Designing a minibinder for a GntR family regulator

The target is a GntR family transcriptional regulator from Bacillaceae, or possibly one domain of it.

Target sequence: MHIQLNPTSPKPIYEQIIEQVRHRILQRIVLPGDQVPSVRELSSQLMINPNTVSKAYKELEREGIFVTYRGKGTFISEDVEHLVREKELEKIKRQVHHIVISAHQIGITSDKLKSWVDEGYMKQEGESQ

Starting binder sequence: SPIVTQEELDDFYDRLSAASNAFFEAVKRAGLPLDEPSVEAVFDAYDALWDLYFELRDELEAQ

Structure prediction before any mutation:
């Protein structure tokens, strides 16, 4: 699994690891049942604090994305696509709430926001055809 | 009521992160291998504290 860290990002390094793992699963670059590097291997490859990698791995295990088998290593869960999709939906919903709060503060109406959403979807469907 | 507040949990996160990173930088500066037993023992101790952090965070989120 190839991870590229951005040290100038305001996003904590462990969150960058989590986000990149989720994205690689959604892109099908990393598949259910694939083995991932150990915490020691990844922390050595990235030259970062092993606790930072461990924190990311613990979060991914708590989300059910990673499964660790004692003596065998850490693997991508077989039910991973559903779990990653749910997390991305929650993220999108939070982003929409933030947009609504900001828009409301400057007087943008719900109908105006809906028109921008409609325009966005029409662009996506036009590009697919 | 929760055992810790959100503010106490955030402080725990910040202090734990700072201490762990300071230790990591000291190990790097000293040229010690990460698999040196005394170094691993300290990283293992920090891992246990991160486990506690996640348990407390989950407890607050369940409120």
């Amino acid at each position: 699994m190839h991870i590229q860290l951005n040290p100038t990002s305001p996003k904590p390094i462990y969150e960058q690891i989590i986000e990149q793992v989720r994205h690689r699963i959604l892109q099908r670059i990393v598949l259910p049942g694939d083995q991932v590097p150990s915490v020691r291997e990844l922390s050595s490859q990235l030259m970062i604090n092993p606790n930072t990698v461990s924190k990311a791995y613990k979060e991914l295990e708590r989300e059910g994305i990673f499964v660790t088998y004692r003596g065998k290593g850490t693997f991508i869960s077989e039910d991973v696509e559903h779990l990653v999709r749910e997390k991305e939906l929650e993220k999108i919903k939070r982003q929409v709430h933030h947009i609504v709060i900001s828009a409301h503060q400057i007087g943008i109406t719900s109908d105006k926001l809906k028109s921008w959403v409609d325009e966005g979807y029409m662009k996506q469907e036009g590009e697919s055809q | 009521s929760p055992i810790v507040t959100q503010e106490e949990l955030d402080d725990f996160y910040d202090r734990l992160s700072a201490a762990s990173n300071a230790f990591f930088e000291a190990v790097k500066r000293a040229g010690l291998p990460l698999d040196e037993p005394s170094v691993e023992a300290v990283f293992d101790a920090y891992d246990a504290l991160w486990d506690l952090y996640f348990e407390l965070r989950d407890e607050l989120e369940a409120q």

All structures and binding effects described here are computed, and none has been measured.

The first step mutates the starting binder, the initial parent, with L34M, F43H and D51S. The predicted effect is strongly negative. In the parent, loop residue L34 grazes target P50, while on helix 2, F43 rests against target P50 and N51 and D51 forms a salt bridge with target K58. The variant cannot be placed reliably, perhaps because histidine is more polar than phenylalanine and serine has no charge to offer the lysine.

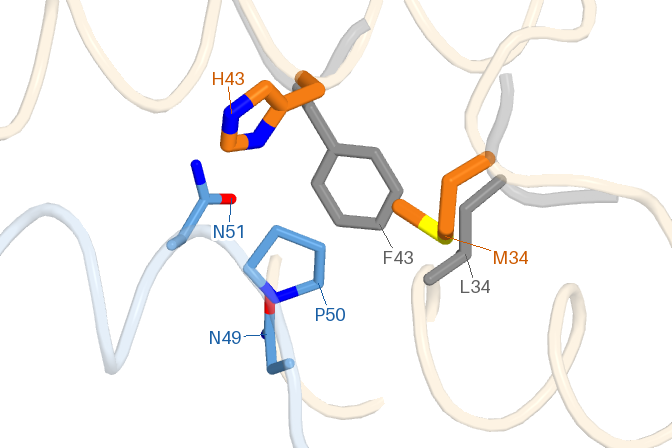
F43H and L34M, laid onto the parent's pose near target N49, P50 and N51, with old side chains gray, new ones orange and target residues blue. Throughout, dashed lines are the polar contacts of just the one model drawn; only those that persist from model to model count as bonds in the text.

Next come I3R, S20F and N21D, with a strongly negative predicted effect. Loop residue I3 has no lasting contact, but on helix 1, S20 hydrogen-bonds to target N49 and N51, and N21 to target N49. No dependable pose emerges. Replacing the small hydroxyl of S20 with a bulky ring is a plausible cause, though the mutations are not separated.

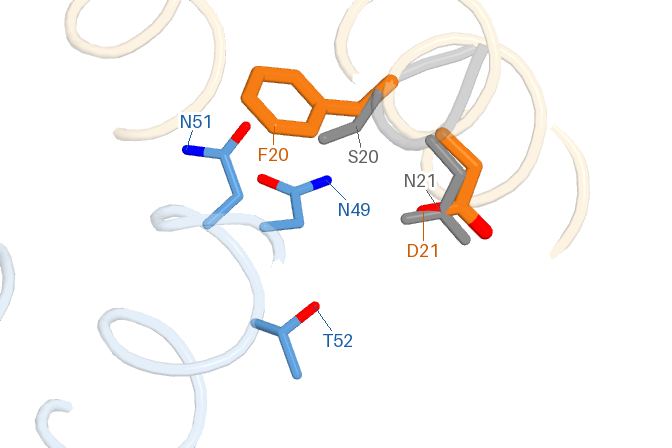
S20F and N21D, laid onto the parent's pose near target N49, N51 and T52.

For N21R, F24D and E40D, the predicted effect is again strongly negative. The parent's F24, on helix 1, covers target I48, N49 and P50, and E40, on helix 2, pairs with target R40. The variant puts a charge on that largely nonpolar patch, shortens the acid and enlarges a hydrogen-bonding partner of target N49. Any of these could explain its uncertain placement.

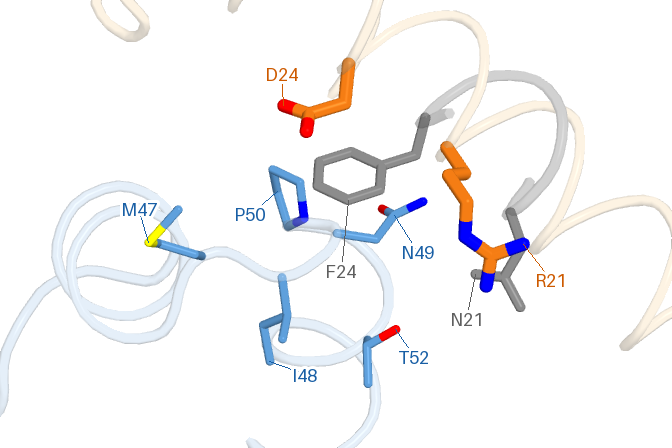
F24D and N21R beside target M47, I48, N49, P50 and T52.

The following step combines Y13H, N21E and D35H. The predicted effect is positive, and this variant becomes the parent. On helix 1, H13 keeps the hydrogen bond to target K55 but gives up the tyrosine's packing against target Y14, and E21 still bonds to target N49. In the loop, H35 only brushes target R40, as the aspartate did. These contacts do not explain the gain.

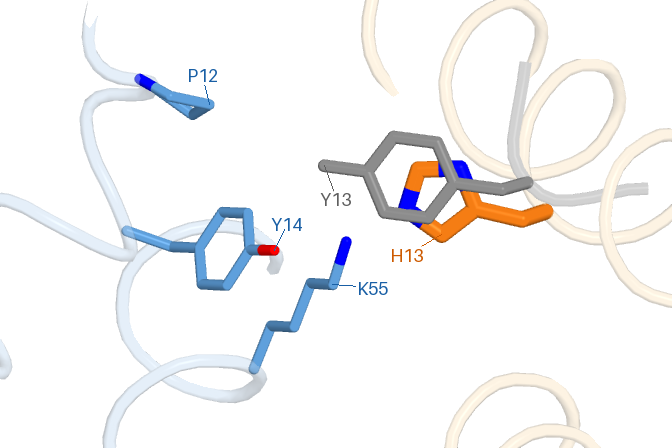
Y13H beside target P12, Y14 and K55.

F24Y, D47N and R57K together have a large negative predicted effect. On the parent's helix 2, D47 hydrogen-bonds to target N51 and S54 and lies against target K58, while R57 pairs with target E59. The substitutions look conservative, yet no reliable complex results. An added hydroxyl at the nonpolar patch or a lost charge beside the lysine may be responsible.

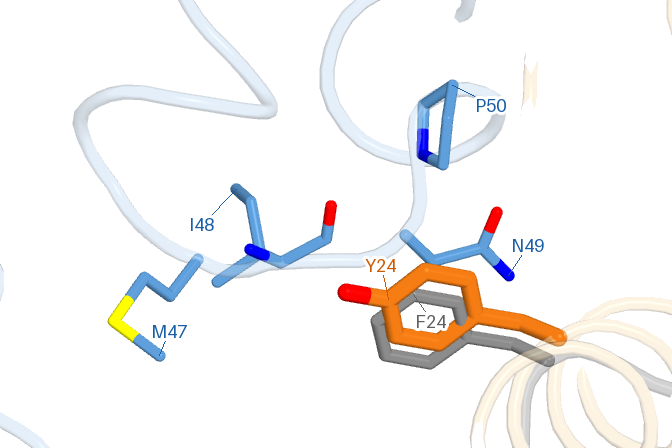
F24Y beside target M47, I48, N49 and P50.

With F24I, E40D and F43L, the predicted effect is strongly negative and the binder's position becomes uncertain. Both rings that meet target P50 are replaced by aliphatic side chains, and the acid facing target R40 is shortened. Hydrophobic character alone may not preserve the fit, since shape and reach also change.

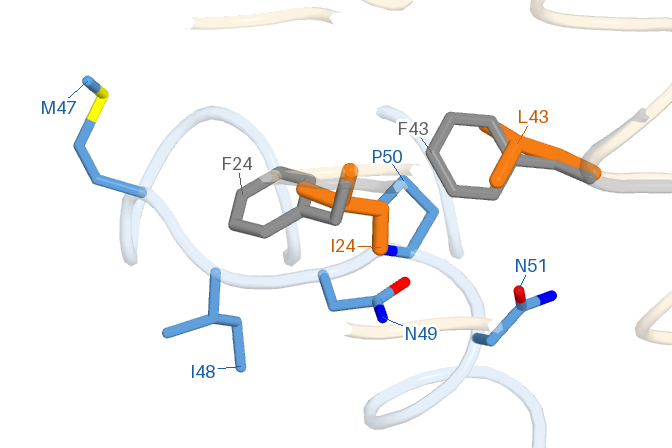
F24I and F43L, laid onto the parent's pose near target M47, I48, N49, P50 and N51.

The next step introduces E40R, F54Y and R57M, for a strongly negative predicted effect. The parent's F54, on helix 2, lies across target K55, K58 and R62. The variant adds a hydroxyl to this ring, removes the charge that pairs with target E59, and sets an arginine opposite target R40. Spoiled charge pairing is a reasonable explanation for the lack of a trustworthy pose.

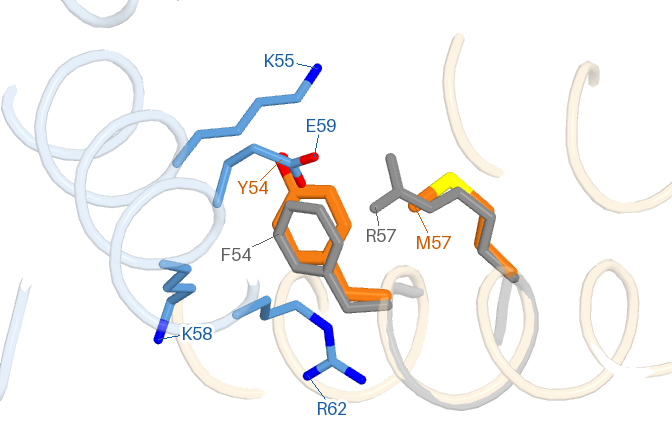
F54Y and R57M, laid onto the parent's pose near target K55, K58, E59 and R62.

The predicted effect of F24E, E40I and Y46F is also strongly negative. Y46, on helix 2, only skims target N51, so suspicion falls on the other mutations. They bring a charge to the patch around target I48 and P50 and take away the acid that pairs with target R40. The variant finds no convincing placement.

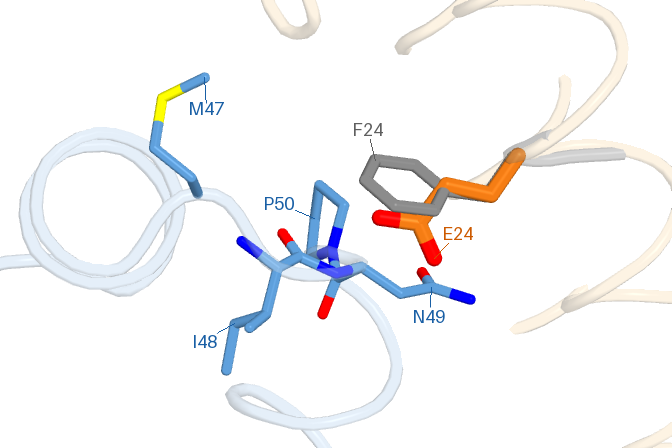
F24E, laid onto the parent's pose near target M47, I48, N49 and P50.

S20V, F24L and F43A follow, and their predicted effect is sharply negative. Valine cannot make the serine's side-chain hydrogen bonds to the target asparagines, and leucine and alanine offer less surface to target P50 than the rings do. With the pose unresolved, these losses cannot be weighed against one another.

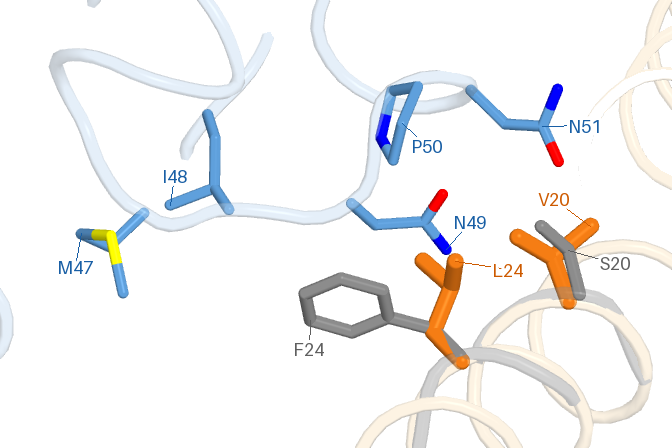
F24L and S20V, laid onto the parent's pose near target M47, I48, N49, P50 and N51.

The single mutation W50L, on helix 2, has a positive predicted effect and is carried forward. Leucine lies against target K55 and K58 just as tryptophan does, but the surrounding contacts shift. Binder D47 trades its hydrogen bond to target N51 and its packing against target K58 for a salt bridge with that lysine. Binder S20 gains packing against target N51 while F43 loses it, and binder F54 reaches target E59. The smaller side chain may let the helix settle more favorably while still covering the lysines' hydrocarbon stems.

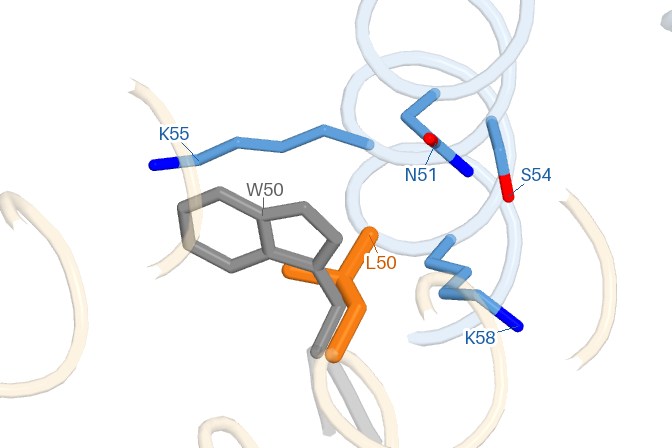
W50L beside target N51, S54, K55 and K58.

The next step applies H13Y and E21N, both reversions, along with Y46F. The predicted effect is positive, making this the new parent. Y13 lies against target K55 without the histidine's hydrogen bond, N21 keeps the bond to target N49, and F46 remains marginal to target N51. Elsewhere, binder F24 extends to target M47 and L34 meets target S43, while S20 and F43 lose backbone hydrogen bonds to target N49 and N51, respectively. No single mutation can be credited, but Y46F is evidently acceptable in this setting.

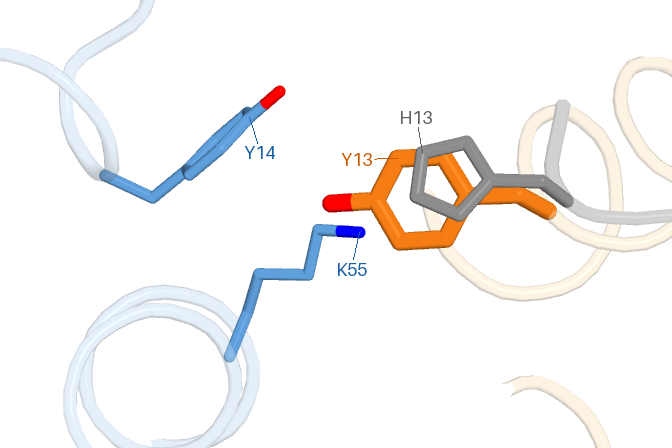
H13Y beside target Y14 and K55.

F43G alone has a strongly negative predicted effect. Glycine makes a backbone hydrogen bond to target N51 but has no side chain to lay against target P50, and the binder's contacts with target M47 and S43 also disappear. The likely costs are an uncovered proline and a less stable helix, since glycine is a poor helix former.

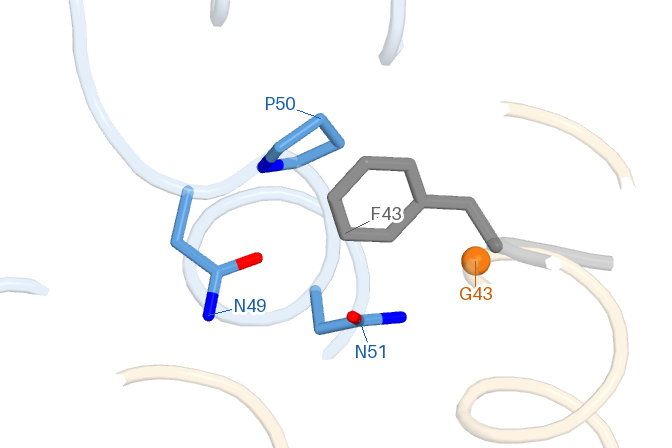
F43G beside target N49, P50 and N51.

Combining F46W, D47E and L50H gives a strongly negative predicted effect. In the parent, D47 bonds to target S54 and pairs with target K58, and L50 sits against target S54, K55 and K58. The variant has no well-defined pose. A larger ring near target N51, a longer acid and a polar replacement for leucine could each disturb this closely fitted stretch of helix 2.

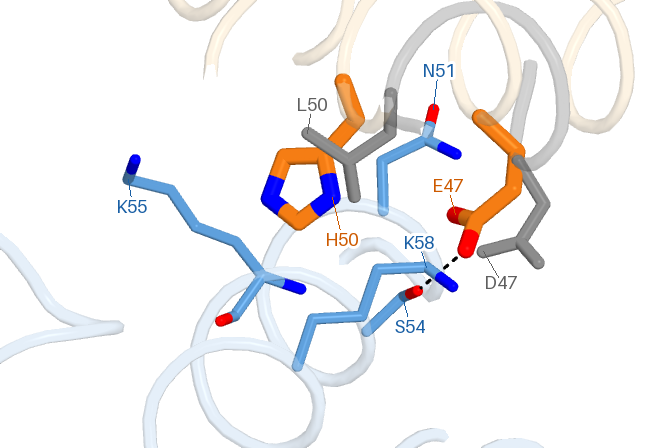
D47E and L50H beside target N51, S54, K55 and K58.

For Y53W, the predicted effect is neutral, and the parent is retained. Either ring at this helix 2 position only grazes target K55, so the extra aromatic surface appears to go unused.

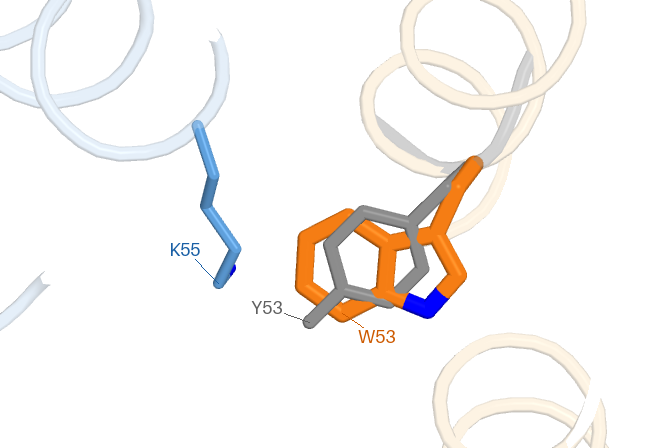
Y53W beside target K55.

S17N, H35D and Y53W together leave predicted binding about the same. On helix 1, residue 17 exchanges a glancing contact with target N51 for one with target T52. D35 lies more closely against target R40 than the histidine does, and W53 stays peripheral to target K55. None is carried forward.

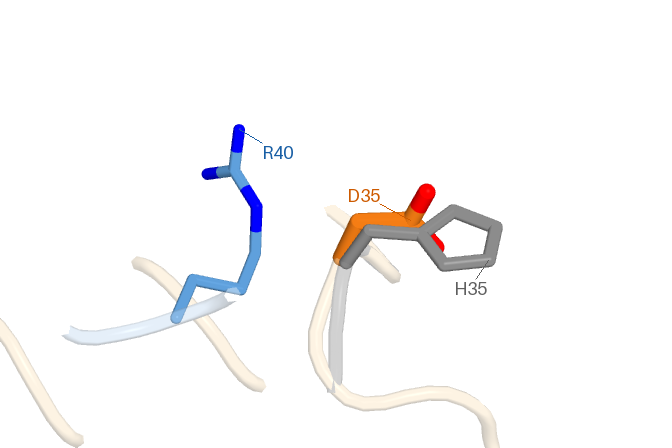
H35D beside target R40.

Taken alone, H35D also has a neutral predicted effect. The aspartate now both rests against target R40 and forms a salt bridge with it, where histidine makes only slight contact. The bridge may add little because binder E40 already pairs with that arginine, and because exposed charges interact well with water.

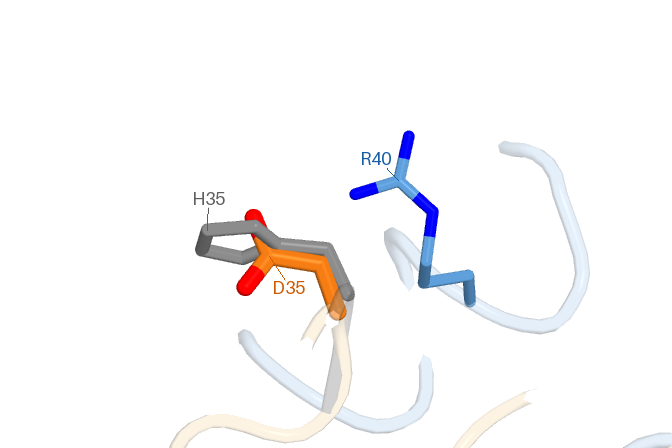
H35D on its own beside target R40.

The predicted effect of A45R is negligible. Neither residue at this helix 2 position makes steady contact with the target. Binder S20 and F43 regain their backbone hydrogen bonds, while the contacts with target M47 and S43 lapse, suggesting that these arrangements are roughly equivalent.

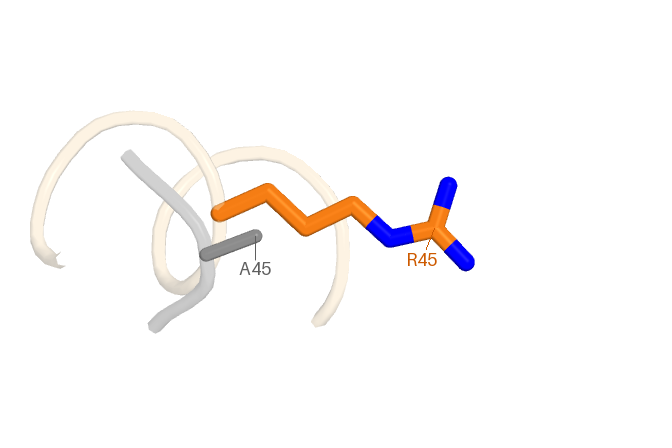
A45R, with no target residue close enough to be drawn.

Grouping S17N, A45R and Y53W again makes no appreciable predicted difference. N17 brushes target T52 instead of N51, R45 stays clear of the target, and W53 skims target K55. Combining these peripheral changes reveals no added benefit.

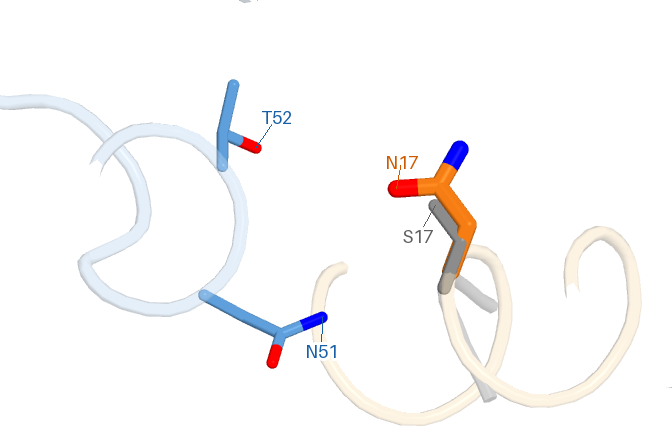
S17N beside target N51 and T52.

With F43T, the predicted effect is neutral, so the parent stands. Threonine keeps the contact with target P50 and adds a backbone hydrogen bond to target N51, and binder S20 regains its backbone bond to target N49. The contacts with target M47 and S43 are lost, as they are with glycine. The contrast suggests that position 43 needs a side chain against the proline, but not necessarily a ring.

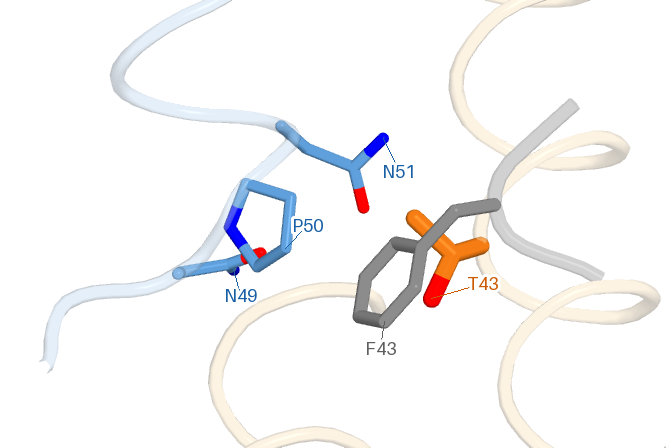
F43T beside target N49, P50 and N51.

The best design overall is the parent produced by H13Y, E21N and Y46F. It differs from the start by D35H, Y46F and W50L, has a confidently modelled interface, and is predicted to bind far better.

Final binder sequence: SPIVTQEELDDFYDRLSAASNAFFEAVKRAGLPLHEPSVEAVFDAFDALLDLYFELRDELEAQ

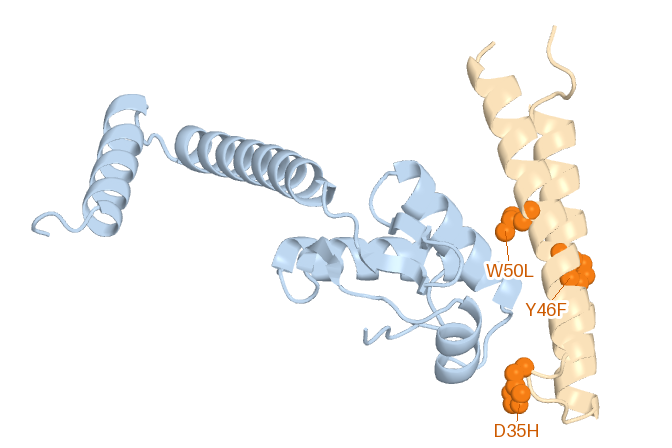
The whole final complex, with the target pale blue, the binder pale orange and the side chains that differ from the start as orange spheres.

The predictions favor a binder that covers the target's M47 to P50 patch with F24, supported by L34 and by phenylalanine or threonine, but not glycine, at position 43. Beside this patch, small polar S20 and a hydrogen-bonding residue at position 21 suit the target's asparagines. Every variant that replaces binder S20, F24 or E40 fares much worse, although each carries other mutations too.

Along the target's K55, K58 and R62, the predictions favor nonpolar side chains against the stems and acids at the charged tips. Binder Y13, L50 and F54 supply the packing, with leucine preferred to tryptophan at position 50, and D47, D51 and D58 supply the charges. Binder E40 and R57 complete the pairing with target R40 and E59. The changes to avoid appear to be charge on the nonpolar patch, bulk at position 20 and disruption of these salt bridges, while the substitutions tried at the peripheral positions 17, 45 and 53 bring no predicted gain.